Designing a minibinder against a cyanobacterial nuclease

The target is a nuclease from Cyanobacteriota.

Target sequence: MNRATLSLTGLILLLSFPTTATAQSRTTVEVVSTGDGDTLTVKEDGEQFTVRLSCIDAPESTQRGGQASADRLKQLLPKGTNVELRTIEQDRYGRTIAEAYKNGVSVNLQLVQEGQAVVYDKYLDACESRQQKYLDTEARAKSREIGFWAITPQVRKLVTCQVA

Starting binder: QLAAYDRDDPAYRAFVLFLDTALFYYDEFLEAREEGDAPAARAIYEHMLREYLENARRFAGYRDIMDEEYAELLRLAEEALQ

A model of the two together, with the target as the first chain:
Amino acid sequence: MNRATLSLTGLILLLSFPTTATAQSRTTVEVVSTGDGDTLTVKEDGEQFTVRLSCIDAPESTQRGGQASADRLKQLLPKGTNVELRTIEQDRYGRTIAEAYKNGVSVNLQLVQEGQAVVYDKYLDACESRQQKYLDTEARAKSREIGFWAITPQVRKLVTCQVA
Amino acid sequence: QLAAYDRDDPAYRAFVLFLDTALFYYDEFLEAREEGDAPAARAIYEHMLREYLENARRFAGYRDIMDEEYAELLRLAEEALQ
């Protein structure tokens, strides 16, 4: 009777939990330009492509509140800045859906912390393992009245409704 | 202590954001350490230190809070890197 042998084999597989799950491959790219508060153009080895910042949404630069978000992204990621991308997926139109890291910190999360972007549930799969971190960061920005959250309730409602 | 300031003052609001950003970086530093990402943890600490030094003159009116709060975060991060 060798039930323990099968159990130990299954237990060993569970105990071999990969610690490498925390450090997925990241690629270094150079910022060419920034668009709205959630979009930038980068280059890698001379090839340009568009990055859409995963898990967040910012208003369009032409809408109320959108210029502040766009200006902040440009300040964080000026042309020529090296960033590390953690790519989550490519969409069918060639946009790279990714987290962008500068100085070890996600720029995506930093925009939420500053009240310059909101968490975007439509890309839930793209931030599944980090979704709670994004939601907690957004809640903290709200409670501290930072960025969009510092505006009066009437204007705040207009700005947050533009991000959808 | 921040409650004693005029919260509509642009300088006060800029300082609140600056201090909150330091707390955000420290949380990210701890996460990088927990994940075993030593290069990221060191990069975050070095960025926090640069931000502290480069903004000392900008926030001279809040020096007591800077020395008590921000410098303490830097001290804790530096100890954790040893």

All structures and binding effects here are model predictions, and experiments might show something different.

Is binding gained or reduced with F24L? Prediction: Gained, and this variant becomes the current lead. In the binder's first helix, Phe24 lies against target Val105, Leu109, Gln110 and Gln113, while leucine keeps only Leu109 and Gln113. Binder Tyr25 loses a hydrogen bond, but binder Asp20 gains one with target Gln113, and binder Asp27 pairs with target Lys133. The smaller side chain may let the helix settle better.

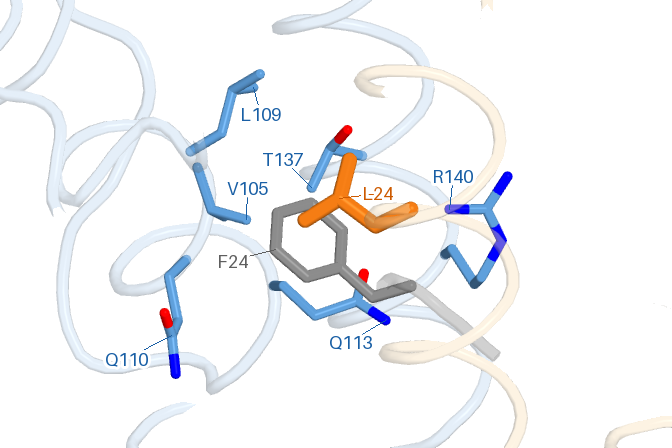
F24L beside target Val105, Leu109, Gln110 and Gln113, with the old side chain gray, the new one orange and target residues blue. Throughout, dashed lines are the polar contacts of just the one model drawn; a bond that most other predictions lack is treated as absent in the text.

Is the T21V variant a better binder than the current lead? Prediction: No, it is poorer. Threonine in this first-helix position only grazes target Gln113, and valine just brushes Gln110, Gln113 and Glu114. Binder Asp20 loses its hydrogen bond to Gln113, but others form elsewhere, so the contacts give no clear explanation.

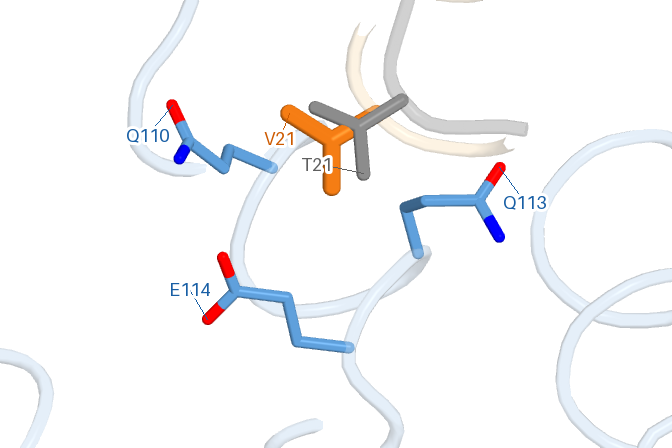
T21V with target Gln110, Gln113 and Glu114.

Should the A40R variant bind worse than the current lead? Prediction: No, it should bind better, and it becomes the lead. Ala40, in the binder's second helix, hardly reaches the target. Arginine rests against target Tyr101 and Gly104 and hydrogen-bonds to the Gly104 backbone. These gains apparently outweigh repulsion from nearby target Arg26 and Arg130.

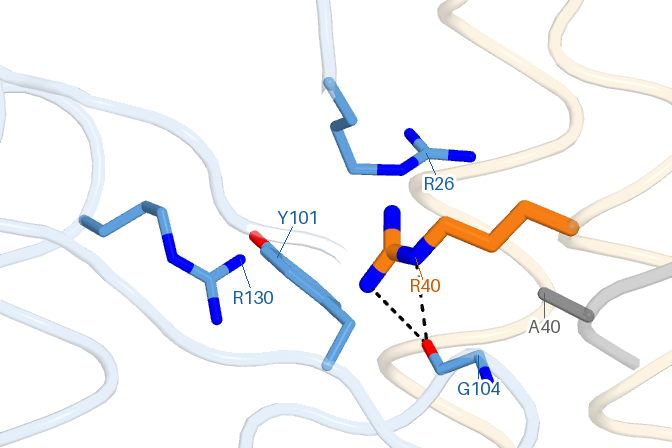
A40R among target Arg26, Tyr101, Gly104 and Arg130.

Would E28A help or hurt the interaction? Prediction: Hurt, badly. Glu28, in the binder's first helix, touches target Leu109 and forms salt bridges with Arg130 and Lys133. Alanine loses these contacts, the binder shifts, and its Arg40 leaves target Tyr101. The carboxylate probably anchors the helix to this positive patch.

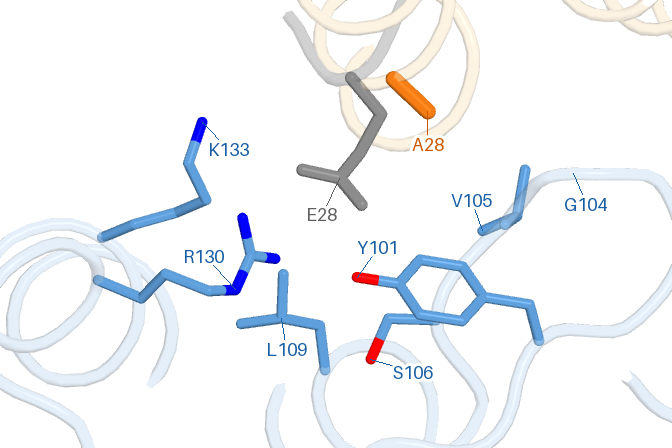
E28A near target Val105, Leu109, Arg130 and Lys133.

Where does the variant with T21V, Y25M, H47Y and G61P land relative to the current lead? Prediction: Above it, so all four mutations carry forward. In the first helix, Val21 trades threonine's hydrogen bond to target Gln113, present in this lead, for contact with Gln110. Met25 keeps tyrosine's contact with target Val105. In the second helix, Tyr47 gives up histidine's hydrogen bond to target Asn103 but lies against both Asn103 and Val105. Binder loop position 61 makes no lasting contact either way.

The binder shifts, and its Glu28 gains a hydrogen bond to the target's Ser106 backbone. Added nonpolar contact may help, but no one mutation can take the credit, and T21V alone was unfavorable earlier.

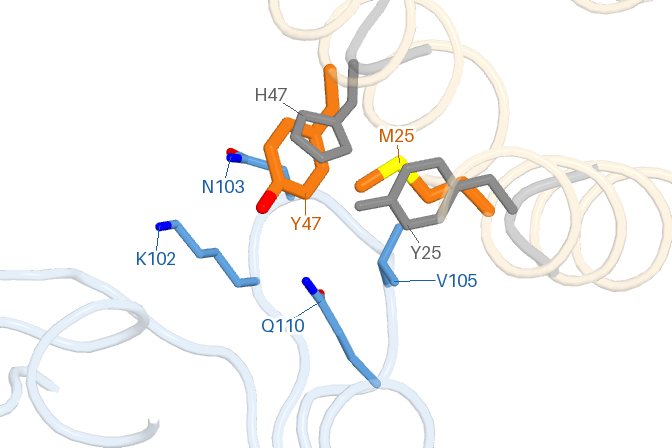
H47Y and Y25M with target Asn103, Val105 and Gln110.

Do L17H, L24S, A43H and R50H together improve, impair or maintain binding? Prediction: They likely impair it severely, and the model cannot place the binder reliably. In the lead, binder Leu17 meets target Glu114 and Ile146, and binder Leu24 meets Leu109, Gln110 and Gln113. Second-helix Ala43 and Arg50 only skim target Asn103. Making both leucines polar is the likeliest cause, though this is not isolated.

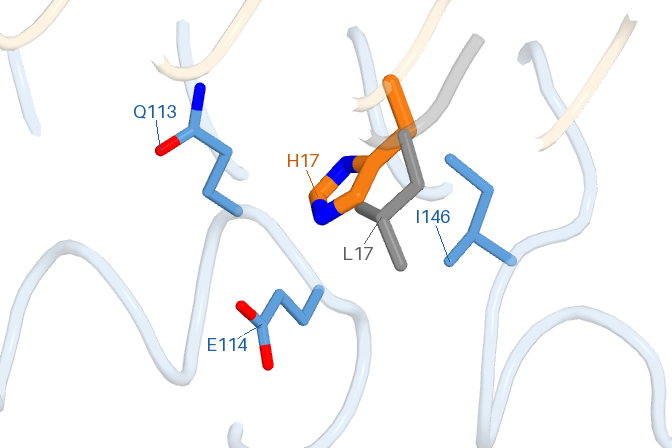
L17H beside target Gln113, Glu114 and Ile146.

Is binding gained or reduced with L24W, E28K, E31T and Y47R? Prediction: Greatly reduced, with no dependable bound arrangement. Binder Glu28 and Glu31 both pair with target Arg130 and Lys133 in the lead. Reversing one charge and removing the other plausibly turns attraction into repulsion. Extra bulk at binder position 24 and a charge at 47, facing target Val105, may contribute.

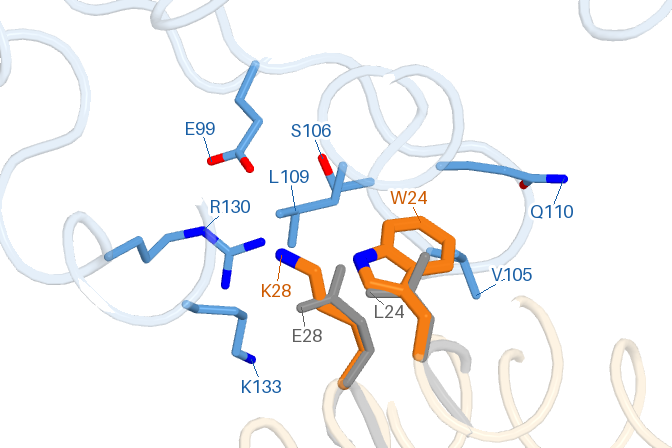
E28K and L24W, overlaid on the lead's pose, near target Leu109, Gln110, Arg130 and Lys133.

Is the variant with M25G, E28N, R40K and Y47W a better binder than the current lead? Prediction: No, it is far poorer, and its position on the target is uncertain. Glycine removes the side chain facing target Val105 and may loosen the first helix, while asparagine lacks the charge for Glu28's salt bridges. Lysine and tryptophan may not reproduce the fit of binder Arg40 and Tyr47. Their separate effects are unknown.

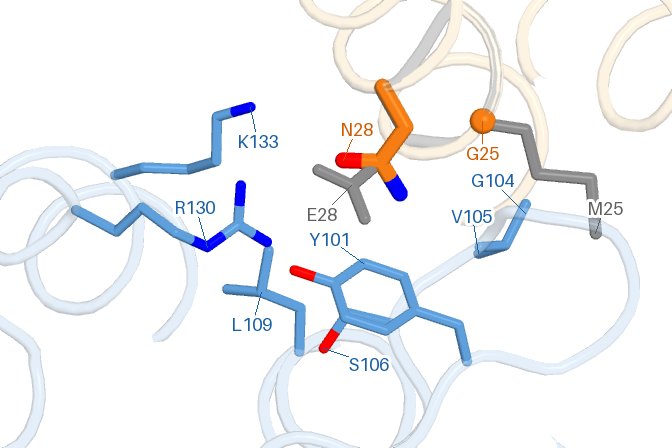
E28N and M25G, overlaid on the lead's pose, near target Val105, Ser106, Arg130 and Lys133.

Should the Y62F variant bind worse than the current lead? Prediction: No, about the same, and the lead stays. Neither ring at this binder loop position holds a contact with the target, so the hydroxyl seems dispensable.

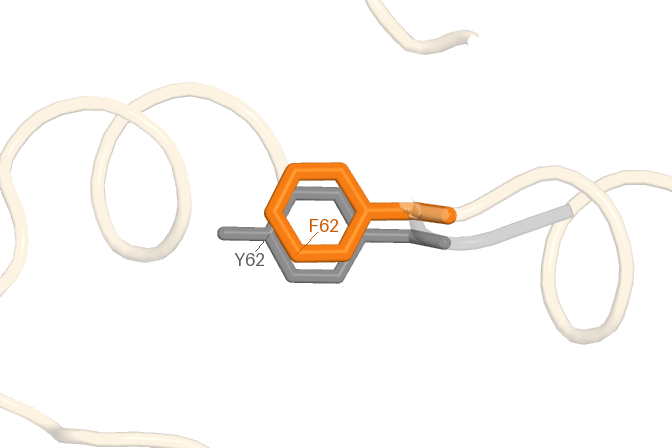
Y62F, with no target residue near enough to draw.

Would R7N, L24W, E31R and D37E together help or hurt the interaction? Prediction: Hurt, substantially. Binder loop position 7 stays clear of the target, and Glu37, also in a loop, preserves aspartate's salt bridge to target Arg26. Binder Trp24 keeps leucine's partners and adds target Val105, while farther along the helix, binder Arg13 and Val16 lose their contacts. Binder Arg31 replaces salt bridges to target Arg130 and Lys133 with a positive charge beside Lys133. That repulsion is a likely cause, though tryptophan's bulk could also matter.

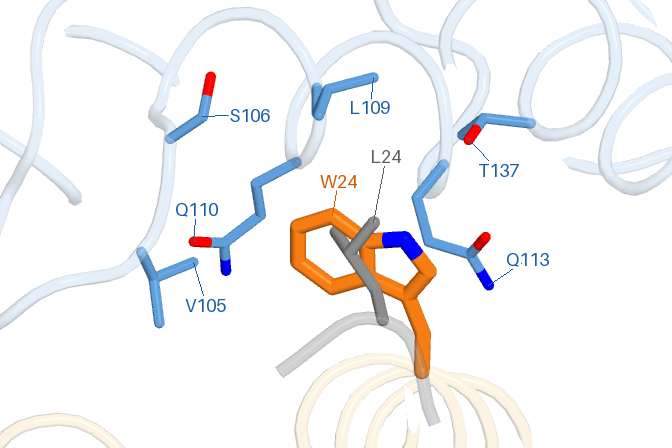
L24W among target Val105, Leu109, Gln110 and Gln113.

Where does the R40L variant land relative to the current lead? Prediction: Far below it. Leucine loses arginine's contact with target Tyr101 and its hydrogen bond to Gly104, and binder Asp37 parts from target Arg26. Like alanine, leucine barely reaches the surface, suggesting that this position needs length and a hydrogen-bond donor.

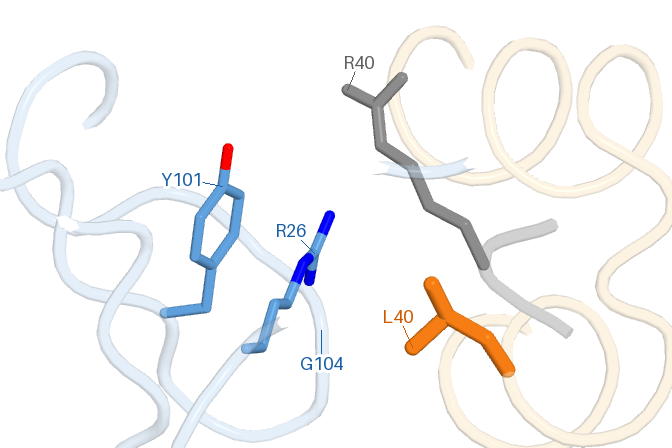
R40L with target Arg26, Tyr101 and Gly104.

Does D37S improve, impair or maintain binding? Prediction: It likely maintains it, leaving the lead in place. Serine in this binder loop drops the salt bridge to target Arg26 and makes no stable replacement. That pair appears to contribute little, so its loss probably does not explain the R40L result.

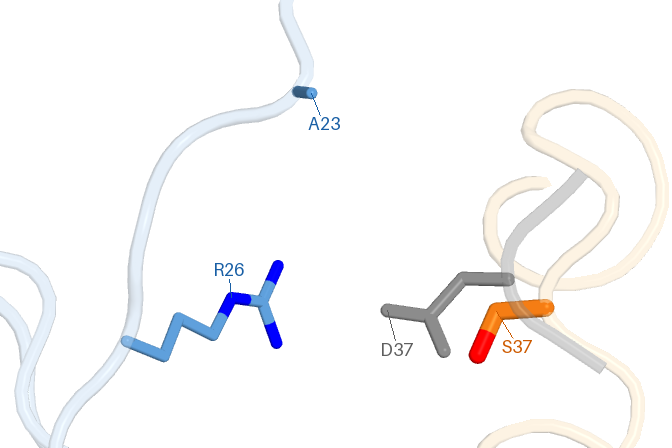
D37S near target Ala23 and Arg26.

Is binding gained or reduced with V16L? Prediction: Neither, it is essentially unchanged, and valine stays. Val16, in the binder's first helix, leans on target Arg144, whereas leucine makes no persistent contact. This contact seems expendable too.

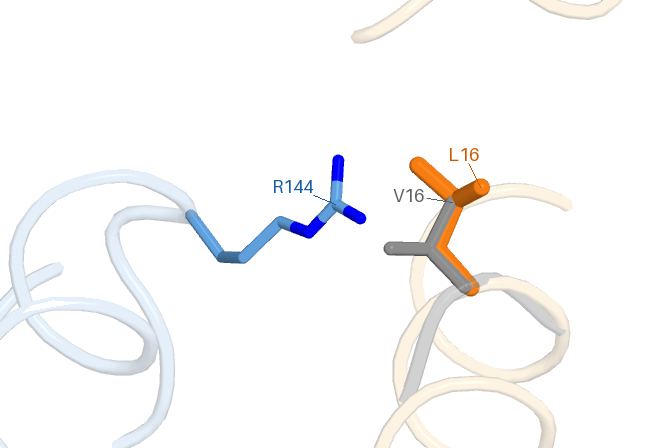
V16L beside target Arg144.

Is the variant with D27G, E28M, Y47T and R50Y a better binder than the current lead? Prediction: No, it is much poorer. Binder Gly27 loses the salt bridge to target Lys133. Binder Met28 lies against target Val105, Ser106 and Leu109 but forfeits glutamate's salt bridges and hydrogen bond. Binder Thr47 still touches target Val105 and hydrogen-bonds to the Asn103 backbone, Tyr50 makes no lasting contact, and Arg40 loses its hold on target Tyr101 and the Gly104 backbone. Nonpolar contact seems a poor substitute for charge pairing here, although the mutations' effects cannot be separated.

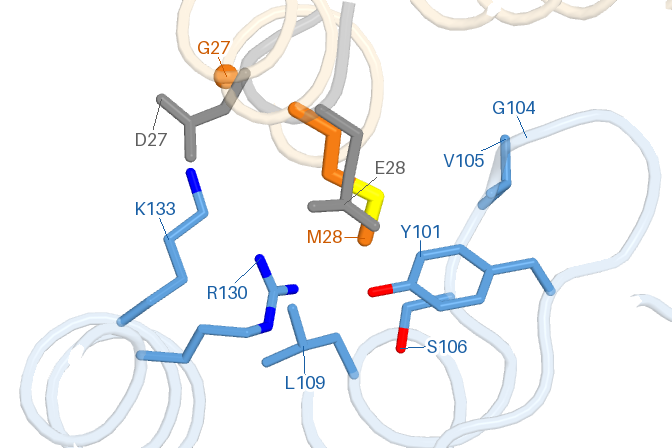
E28M and D27G near target Val105, Ser106, Leu109, Arg130 and Lys133.

Should the variant with D20Y, G36A, R40P and Y47W bind worse than the current lead? Prediction: Yes, far worse, with no trustworthy placement. Tyrosine cannot make binder Asp20's salt bridge to target Arg144. Proline removes the binder's Arg40 side chain and may distort the second helix. Binder loop residue Gly36 has no regular target partner, and tryptophan's fit at 47 remains unknown. Losing Arg40 could be enough, given R40L.

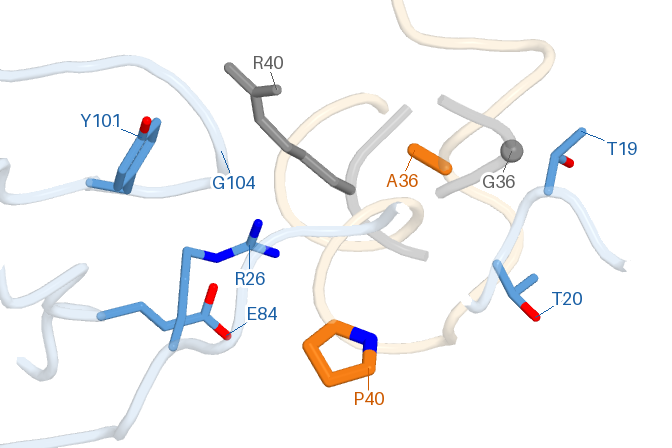
R40P and G36A, overlaid on the lead's pose, near target Arg26, Tyr101 and Gly104.

The best design carries T21V, F24L, Y25M, A40R, H47Y and G61P. It is predicted to bind far better than the starting binder, through a confidently modelled interface.

Final binder: QLAAYDRDDPAYRAFVLFLDVALLMYDEFLEAREEGDAPRARAIYEYMLREYLENARRFAPYRDIMDEEYAELLRLAEEALQ

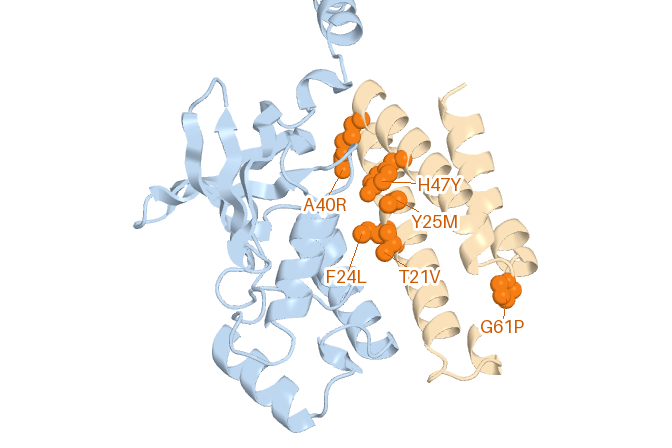
The final complex, with the target pale blue, the binder pale orange and the changed side chains as orange spheres.

The predictions favor acidic binder residues facing the target's positive patches: above all Glu28 against Arg130 and Lys133, supported by Asp27 and Glu31, with Asp20 against Arg144. They also favor Arg40 reaching target Tyr101 and the Gly104 backbone. Only Glu28 and Arg40 among these are backed by single mutations.

Between the charges, the models favor nonpolar contact: binder Leu24, in preference to phenylalanine, on target Leu109 and Gln113, Leu17 on Ile146, and Met25, Ile44 and Tyr47 around Val105. Binder positions 16, 37 and 62 tolerate the substitutions tried. The predictions argue against neutral or positive residues at 28 and short nonpolar ones at 40 and, less directly, against losing the acid at 31 or making the leucines at 17 and 24 polar.